Exploring a minibinder for a bacterial TatD family deoxyribonuclease

The target is a bacterial TatD family deoxyribonuclease: MDKYTDEELVGVLETIERQRILTFGVSIDVPSFVRTEKIATRSEFVVPSFGVHPWEAPAYANAIDDLDGCVERSPMIGEIGLDYRFVEDERLYPAQRQVFERLLDLARDQDKIVSVHCTGAERDTADHLARSGIDRGIIHWYSGPLDILGQLIETGLMFSVGVEVLRSDHIRDVARAIPADRLLTETDNPGGLRWLTGETGYPALIGDILDELSDVRGVIRNELLATVRNNMTRLIENDAHLRPWLAKLDA

The starting binder has 69 residues: SEEEEFVKLVRKIRREVLEEYEKTGSFPEAVKRVMERYKEEMRRSKAVRIAFYKIWKIYGGGVFQPPLN

Folding the sequences together gives this model.
Amino acid sequence: MDKYTDEELVGVLETIERQRILTFGVSIDVPSFVRTEKIATRSEFVVPSFGVHPWEAPAYANAIDDLDGCVERSPMIGEIGLDYRFVEDERLYPAQRQVFERLLDLARDQDKIVSVHCTGAERDTADHLARSGIDRGIIHWYSGPLDILGQLIETGLMFSVGVEVLRSDHIRDVARAIPADRLLTETDNPGGLRWLTGETGYPALIGDILDELSDVRGVIRNELLATVRNNMTRLIENDAHLRPWLAKLDA
Amino acid sequence: SEEEEFVKLVRKIRREVLEEYEKTGSFPEAVKRVMERYKEEMRRSKAVRIAFYKIWKIYGGGVFQPPLN
Repeated sequence: MDKYTDEELVGVLETIERQRILTFGVSIDVPSFVRTEKIATRSEFVVPSFGVHPWEAPAYANAIDDLDGCVERSPMIGEIGLDYRFVEDERLYPAQRQVFERLLDLARDQDKIVSVHCTGAERDTADHLARSGIDRGIIHWYSGPLDILGQLIETGLMFSVGVEVLRSDHIRDVARAIPADRLLTETDNPGGLRWLTGETGYPALIGDILDELSDVRGVIRNELLATVRNNMTRLIENDAHLRPWLAKLDA
Repeated sequence: SEEEEFVKLVRKIRREVLEEYEKTGSFPEAVKRVMERYKEEMRRSKAVRIAFYKIWKIYGGGVFQPPLN
């Protein structure tokens, strides 16, 4: 949510309200969360989510206790995790692990859903999750080995399939391997992705992702979307922290 | 390999976006500036479009859910 300009947000929030789209506004750092909280006051369907993305983790490793207030205010935690693929400097990896471990501990202790990034760090991520006892969350765009996917499936977490399904046989194998009751994906962003996916003269990537997932799994798009809705509903319907937003969807 | 080239592409775009983010304090402005540099490559290459979509979603897309009804 905080990645839209102030101008873009007017149309995005109008669409969210009109269509009653439950929206999880994940964050990458403290300023991102503060802005996302402010945006969430302008909508009944935007859930602010605090997280320190692994790309931002080095800024917080020496101030880790300062995160507690943001976590306490946040109904769910994300984006958090590890990235050893797109972060090339291995000297930054200890900072990622420190921040990730802290945020997992807080999420567990407060019984909050997590959204996890684990690119290039899949074994370490699985080890951290197993030690934490977290069993409600989303592995965001899993791209790692199938054996570690098998370990993560045993935790009870959901898996979203990312844009690389359009280019990678490995990601297609991942998409095939995720149990139907653990599969998530994203739908079209209200107004926000058009400049990236279609409005600027490019084909819409979201539609392509949904078509590829349908083909890989052997189901039509509407059946795929129904599966994803059911999985998301099971993830969140009894969550005490999300109840205020779920009550508004029912009203 | 094709995968190695894609990883190099994403790393390059990530660095450029982070540099613009440091200058502007605005992630959507940073992405738009870098996308303009790659405008022709985005028209010609699905891999370049996928790389930008990946950066956008990692940093800013949020998790949007289908309507629950």

Binder helix 1 lies against the target's Arg85, Phe86 and Glu88, and helix 2 reaches its Trp195 and Tyr202. Helix 3 covers a hydrophobic target surface that includes Trp55, Trp141 and Val163, bordered by the acidic Glu164 and Glu186. Every structure and outcome here is computed, and none is measured. All edits are to the binder.

What do p.Val10Thr and p.Phe64Leu do to the starting design?

Result: Predicted binding is about the same. Thr10, similar in shape to valine, still rests on target Phe86. The binder shifts and loop residue Leu64 finds target Phe24 and Val26, without evident benefit.

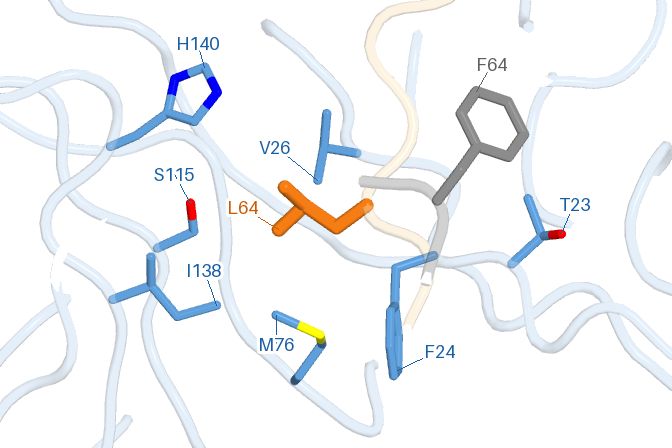
Here p.Phe64Leu appears near target Phe24 and Val26, with the old side chain gray, the new one orange and target residues blue. In every panel, a dashed line is a polar contact in that particular model; the text follows the consensus of the predictions, so the two can differ.

How does a variant with p.Leu18Phe and p.Val63Ala fare?

Result: It scores about level with the start. Phe18 in helix 1 reaches target Lys3, and Ala63 in the loop meets target Met1 and Pro190. Binder Arg11 loses its hydrogen bond to the target Arg85 backbone, so gains and losses may cancel.

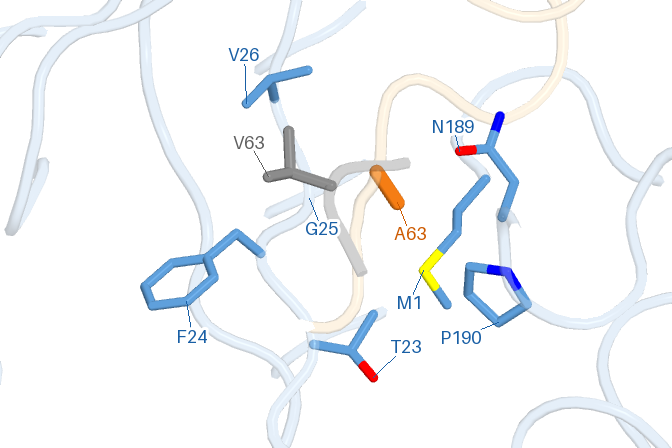
The edit p.Val63Ala is shown near target Met1 and Pro190, with the old binder laid onto the new pose.

What about p.Val31Pro with p.Tyr53Phe?

Result: Computed binding hardly moves. Pro31 in helix 2 picks up target Trp195. Phe53 in helix 3 retains most of tyrosine's partners, including target Trp141, Val163 and Leu205, suggesting that the ring does the packing here.

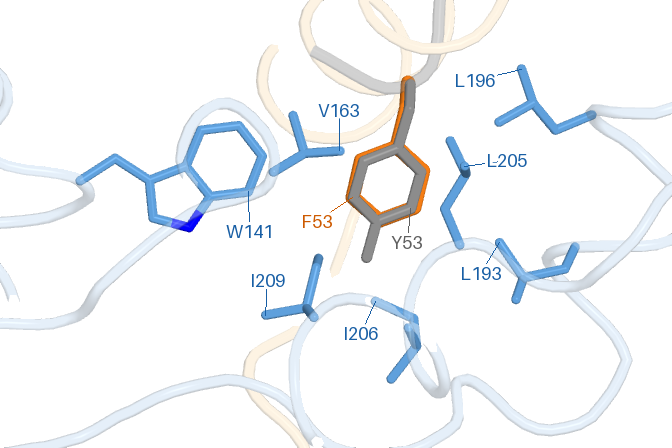
Target Trp141, Val163 and Leu205 surround p.Tyr53Phe.

Do p.Phe6His and p.Tyr59Glu make a difference?

Result: Expected affinity stays similar. His6 remains against target Arg167 and hydrogen-bonds to target Glu164. Position 59 trades aromatic packing on target Ile28 and Trp55 for a salt bridge to target Lys3.

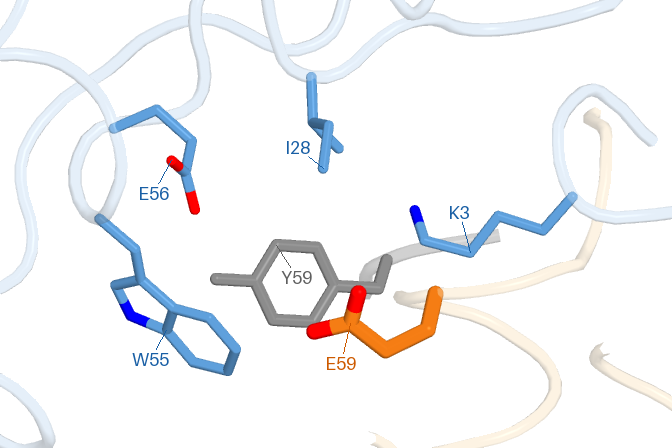
The edit p.Tyr59Glu is drawn with target Lys3, Ile28 and Trp55.

What follows from p.Glu2Ala and p.Ile58Ala?

Result: Predicted binding holds steady. Position 2 only grazes target Arg167 in either form. The shorter Ala58 loses target His117 but keeps target Trp55, which may suffice.

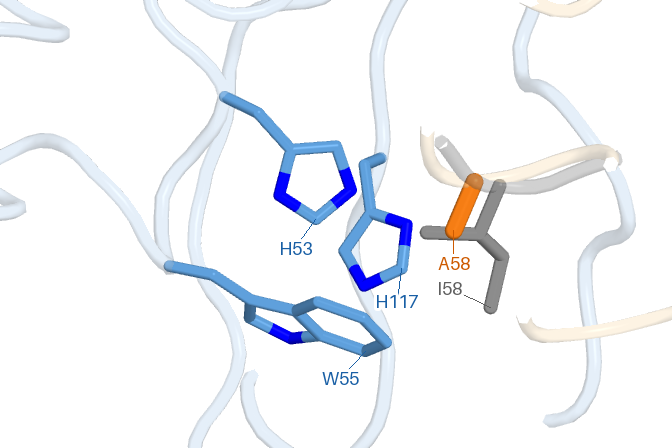
Target His53, Trp55 and His117 frame p.Ile58Ala.

How does the binder respond to p.Phe6Met and p.Arg14Glu?

Result: Predicted binding is far weaker. In the start, Phe6 lies on target Glu164 and Arg167, and Arg14 on target Trp55 and Phe86. Aromatic faces generally suit arginine better than glutamate, but the variant cannot be placed reliably, so the cause is uncertain.

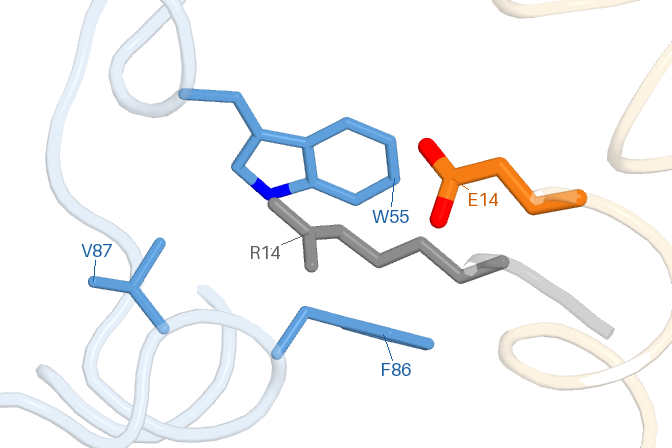
The edit p.Arg14Glu appears beside target Trp55 and Phe86.

What happens with p.Val31Leu and p.Arg43Lys, both in helix 2?

Result: The variant scores much like the start. Position 31 makes no lasting contact before or after. Lys43 gives up arginine's contact with target Tyr202, which seems dispensable.

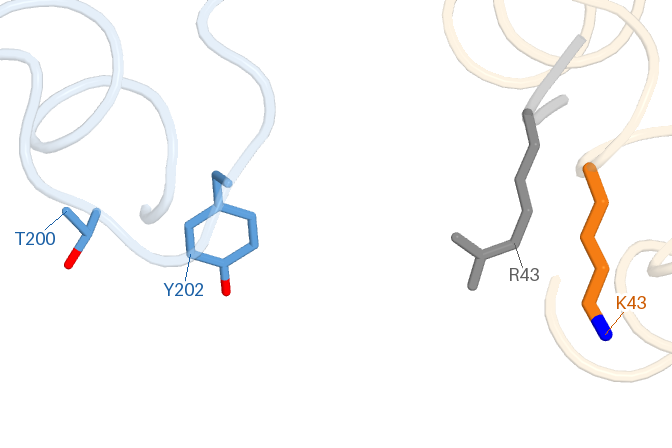
Target Thr200 and Tyr202 are shown with p.Arg43Lys.

Where do p.Phe6Glu and p.Phe52Ala lead?

Result: Computed binding goes down. Glu6 forms a salt bridge with target Arg167 but sits near the like-charged target Glu164, and binder Glu3 loses its own bridge to that arginine. Position 52 only brushes target Leu196, so repulsion is a plausible cause, though removing Phe52 could also loosen the binder's fold.

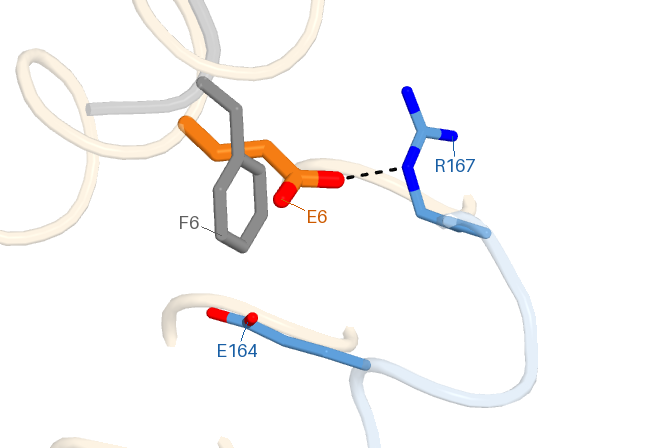
The edit p.Phe6Glu is shown with target Glu164 and Arg167.

What if p.Pro28Phe accompanies p.Tyr53Phe?

Result: Predicted affinity is essentially unchanged. In a shifted pose, the bulkier Phe28 reaches target Glu8 and Trp195. Phe53 leaves target Trp141 but stays on target Val163 and Leu205, again consistent with either ring fitting.

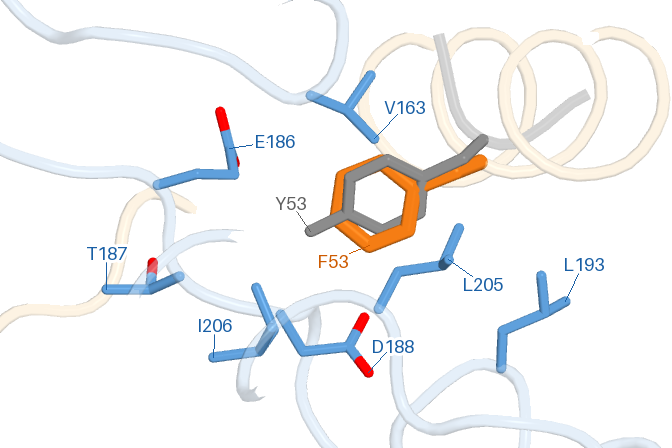
Here p.Tyr53Phe lies among target Val163, Glu186, Leu205 and Ile206.

How do p.Val31Leu and p.Val63Tyr compare with the start?

Result: The variant scores about the same. Leu31 again finds no steady partner, while Tyr63 settles against target Phe24 to no clear advantage.

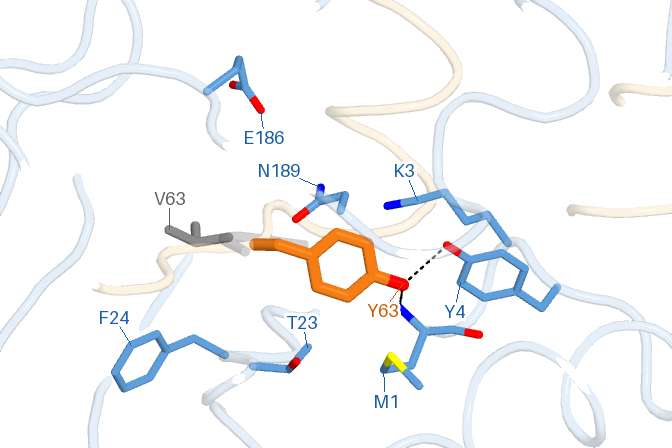
Target Thr23 and Phe24 appear near p.Val63Tyr.

What is the effect of p.Val10Arg with p.Val31Ile?

Result: The pair is expected to reduce affinity. Arg10 still touches target Phe86 and Ile31 gains target Leu196, but the pose moves and binder Lys54 comes off Phe86. Since variants with proline or leucine at 31 hold level, crowding by the long arginine seems the likelier cause.

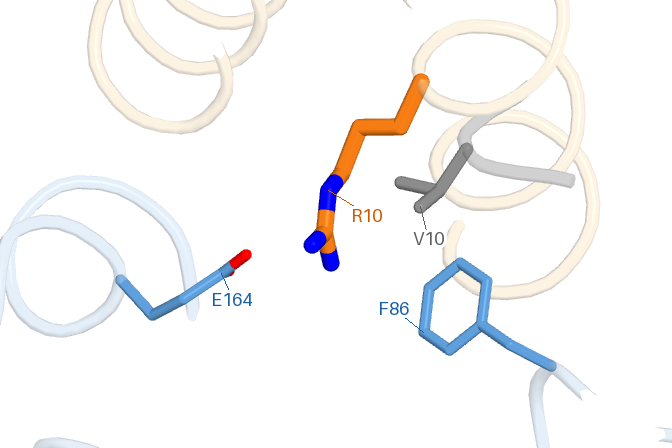
The edit p.Val10Arg is drawn with target Phe86 and Glu164.

What comes of p.Met35Val and p.Arg43Val?

Result: Computed binding changes little, and the start remains the best design so far. Position 35 leaves target Trp195 and Leu196, and both valines lean on target Tyr202. This part of helix 2 appears adaptable.

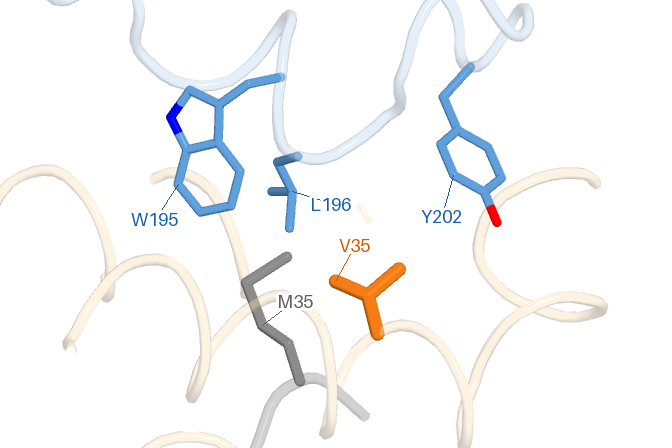
Target Trp195, Leu196 and Tyr202 accompany p.Met35Val.

How do p.Lys54Met and p.Val63Pro fare?

Result: Predicted binding is far stronger, and both edits carry forward. Met54 gives up lysine's salt bridge to target Glu164, keeps packing on target Phe86, Trp141 and Glu164, and adds target Val163. An uncharged chain plausibly suits this largely hydrophobic pocket, where shielding a charge from water is costly. Pro63 meanwhile meets target Met1 and Asn189, and in the shifted pose binder Tyr53 hydrogen-bonds to target Glu186. Neither edit can be credited alone.

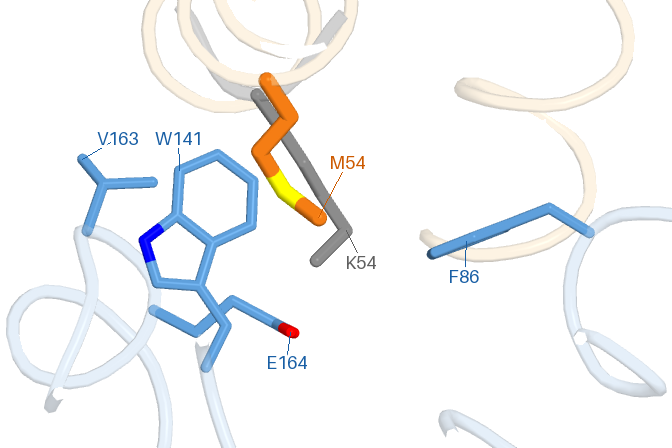
The edit p.Lys54Met sits among target Phe86, Trp141, Val163 and Glu164.

On this new background, what do p.Glu3Phe and p.Ile50Val do?

Result: The variant scores far below the best design so far. Phenylalanine cannot replace Glu3's salt bridges to target Arg85 and Arg167, and valine shortens a side chain that rests on target Val163, Leu166 and Arg167. Either loss could matter, but no trustworthy pose emerges to show which.

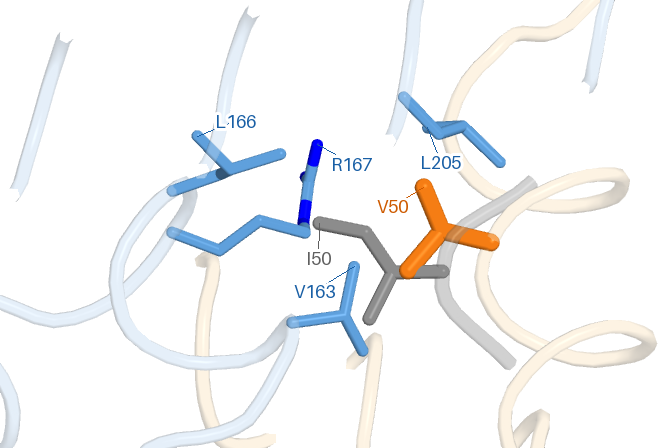
Target Val163, Leu166 and Arg167 are drawn around p.Ile50Val.

What about p.Arg11Asp together with p.Ile55Val?

Result: Computed binding drops sharply. Arg11 hydrogen-bonds to the target Arg85 backbone, lies on target Phe86 and pairs with target Glu88, whereas the short, negative Asp11 keeps none of this. Val55 also loses isoleucine's contact with target Trp55, so both edits may contribute.

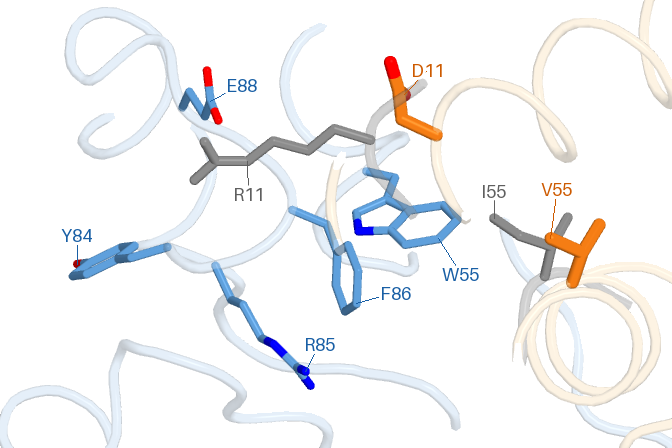
The edits p.Arg11Asp and p.Ile55Val appear with target Trp55, Arg85, Phe86 and Glu88.

Where do p.Tyr21Lys and p.Lys57Arg take the design?

Result: It is predicted to bind better, and both edits are kept. Arg57 preserves the salt bridge to target Glu186 and the packing on target Trp141, and adds target Trp195, perhaps because its broad, flat charged group suits aromatic neighbours. The pose shifts, bringing binder Phe27 and Tyr59 onto target Glu56. Position 21 in helix 1 has no steady contact either way, although an indirect effect remains possible.

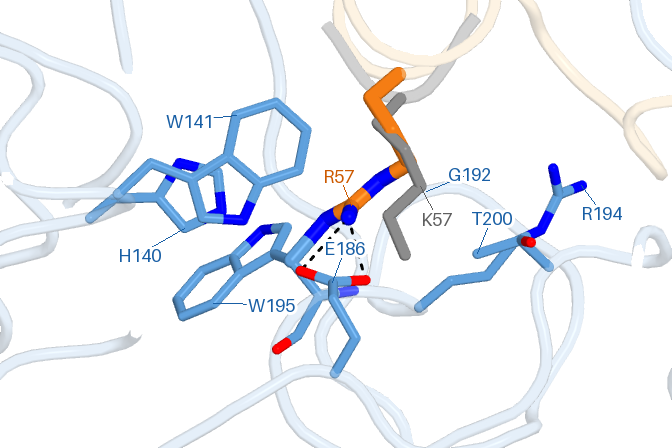
Target Trp141, Glu186 and Trp195 surround p.Lys57Arg.

What happens with p.Met54Arg and p.Ile55Leu?

Result: Predicted binding is far weaker than for the best design so far. Arg54 restores the salt bridge to target Glu164 but loses target Val163, while Leu55 stays on target Trp55. As with lysine, the bridge may not repay the cost of a charge in this pocket, though leucine's different shape could also matter.

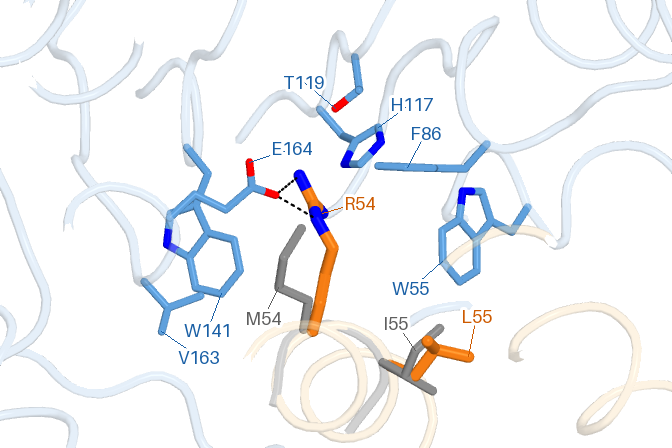
The edits p.Met54Arg and p.Ile55Leu are shown with target Trp55, Phe86, Trp141, Val163 and Glu164.

The best design overall carries p.Tyr21Lys, p.Lys54Met, p.Lys57Arg and p.Val63Pro, has a confidently modelled interface, and is predicted to bind far better than the start: SEEEEFVKLVRKIRREVLEEKEKTGSFPEAVKRVMERYKEEMRRSKAVRIAFYMIWRIYGGGPFQPPLN

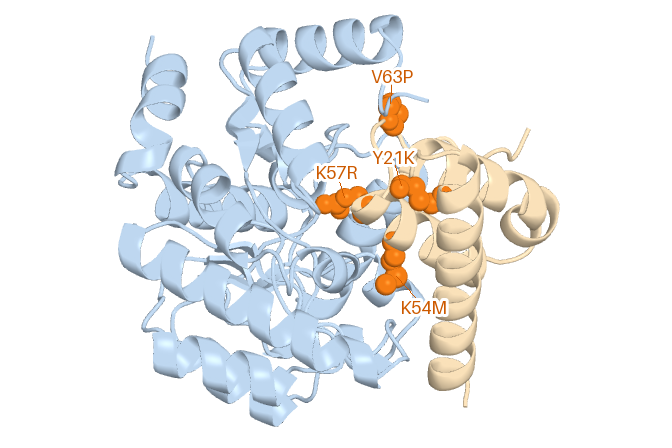
The final complex shows the target in pale blue and the binder in pale orange, with side chains that differ from the start as orange spheres.

For this target, the predictions favor an interface carried by binder helices 1 and 3, though paired edits make each position's role an inference. In helix 1 they favor an acid at 3 for target Arg85 and Arg167, a ring at 6, a compact residue at 10, and arginines at 11 and 14 for target Glu88 and Trp55, respectively.

In helix 3 they favor isoleucines at 50 and 55, an aromatic ring at 53, uncharged methionine at 54 against target Phe86, Trp141 and Val163, and arginine at 57 for target Glu186 and the nearby tryptophans. Proline at loop position 63 may help, while extra contacts from helix 2 bring little evident gain. The predictions argue against acids at 6, 11 or 14, a long charged side chain at 10, and a positive charge at 54, even when it forms a salt bridge.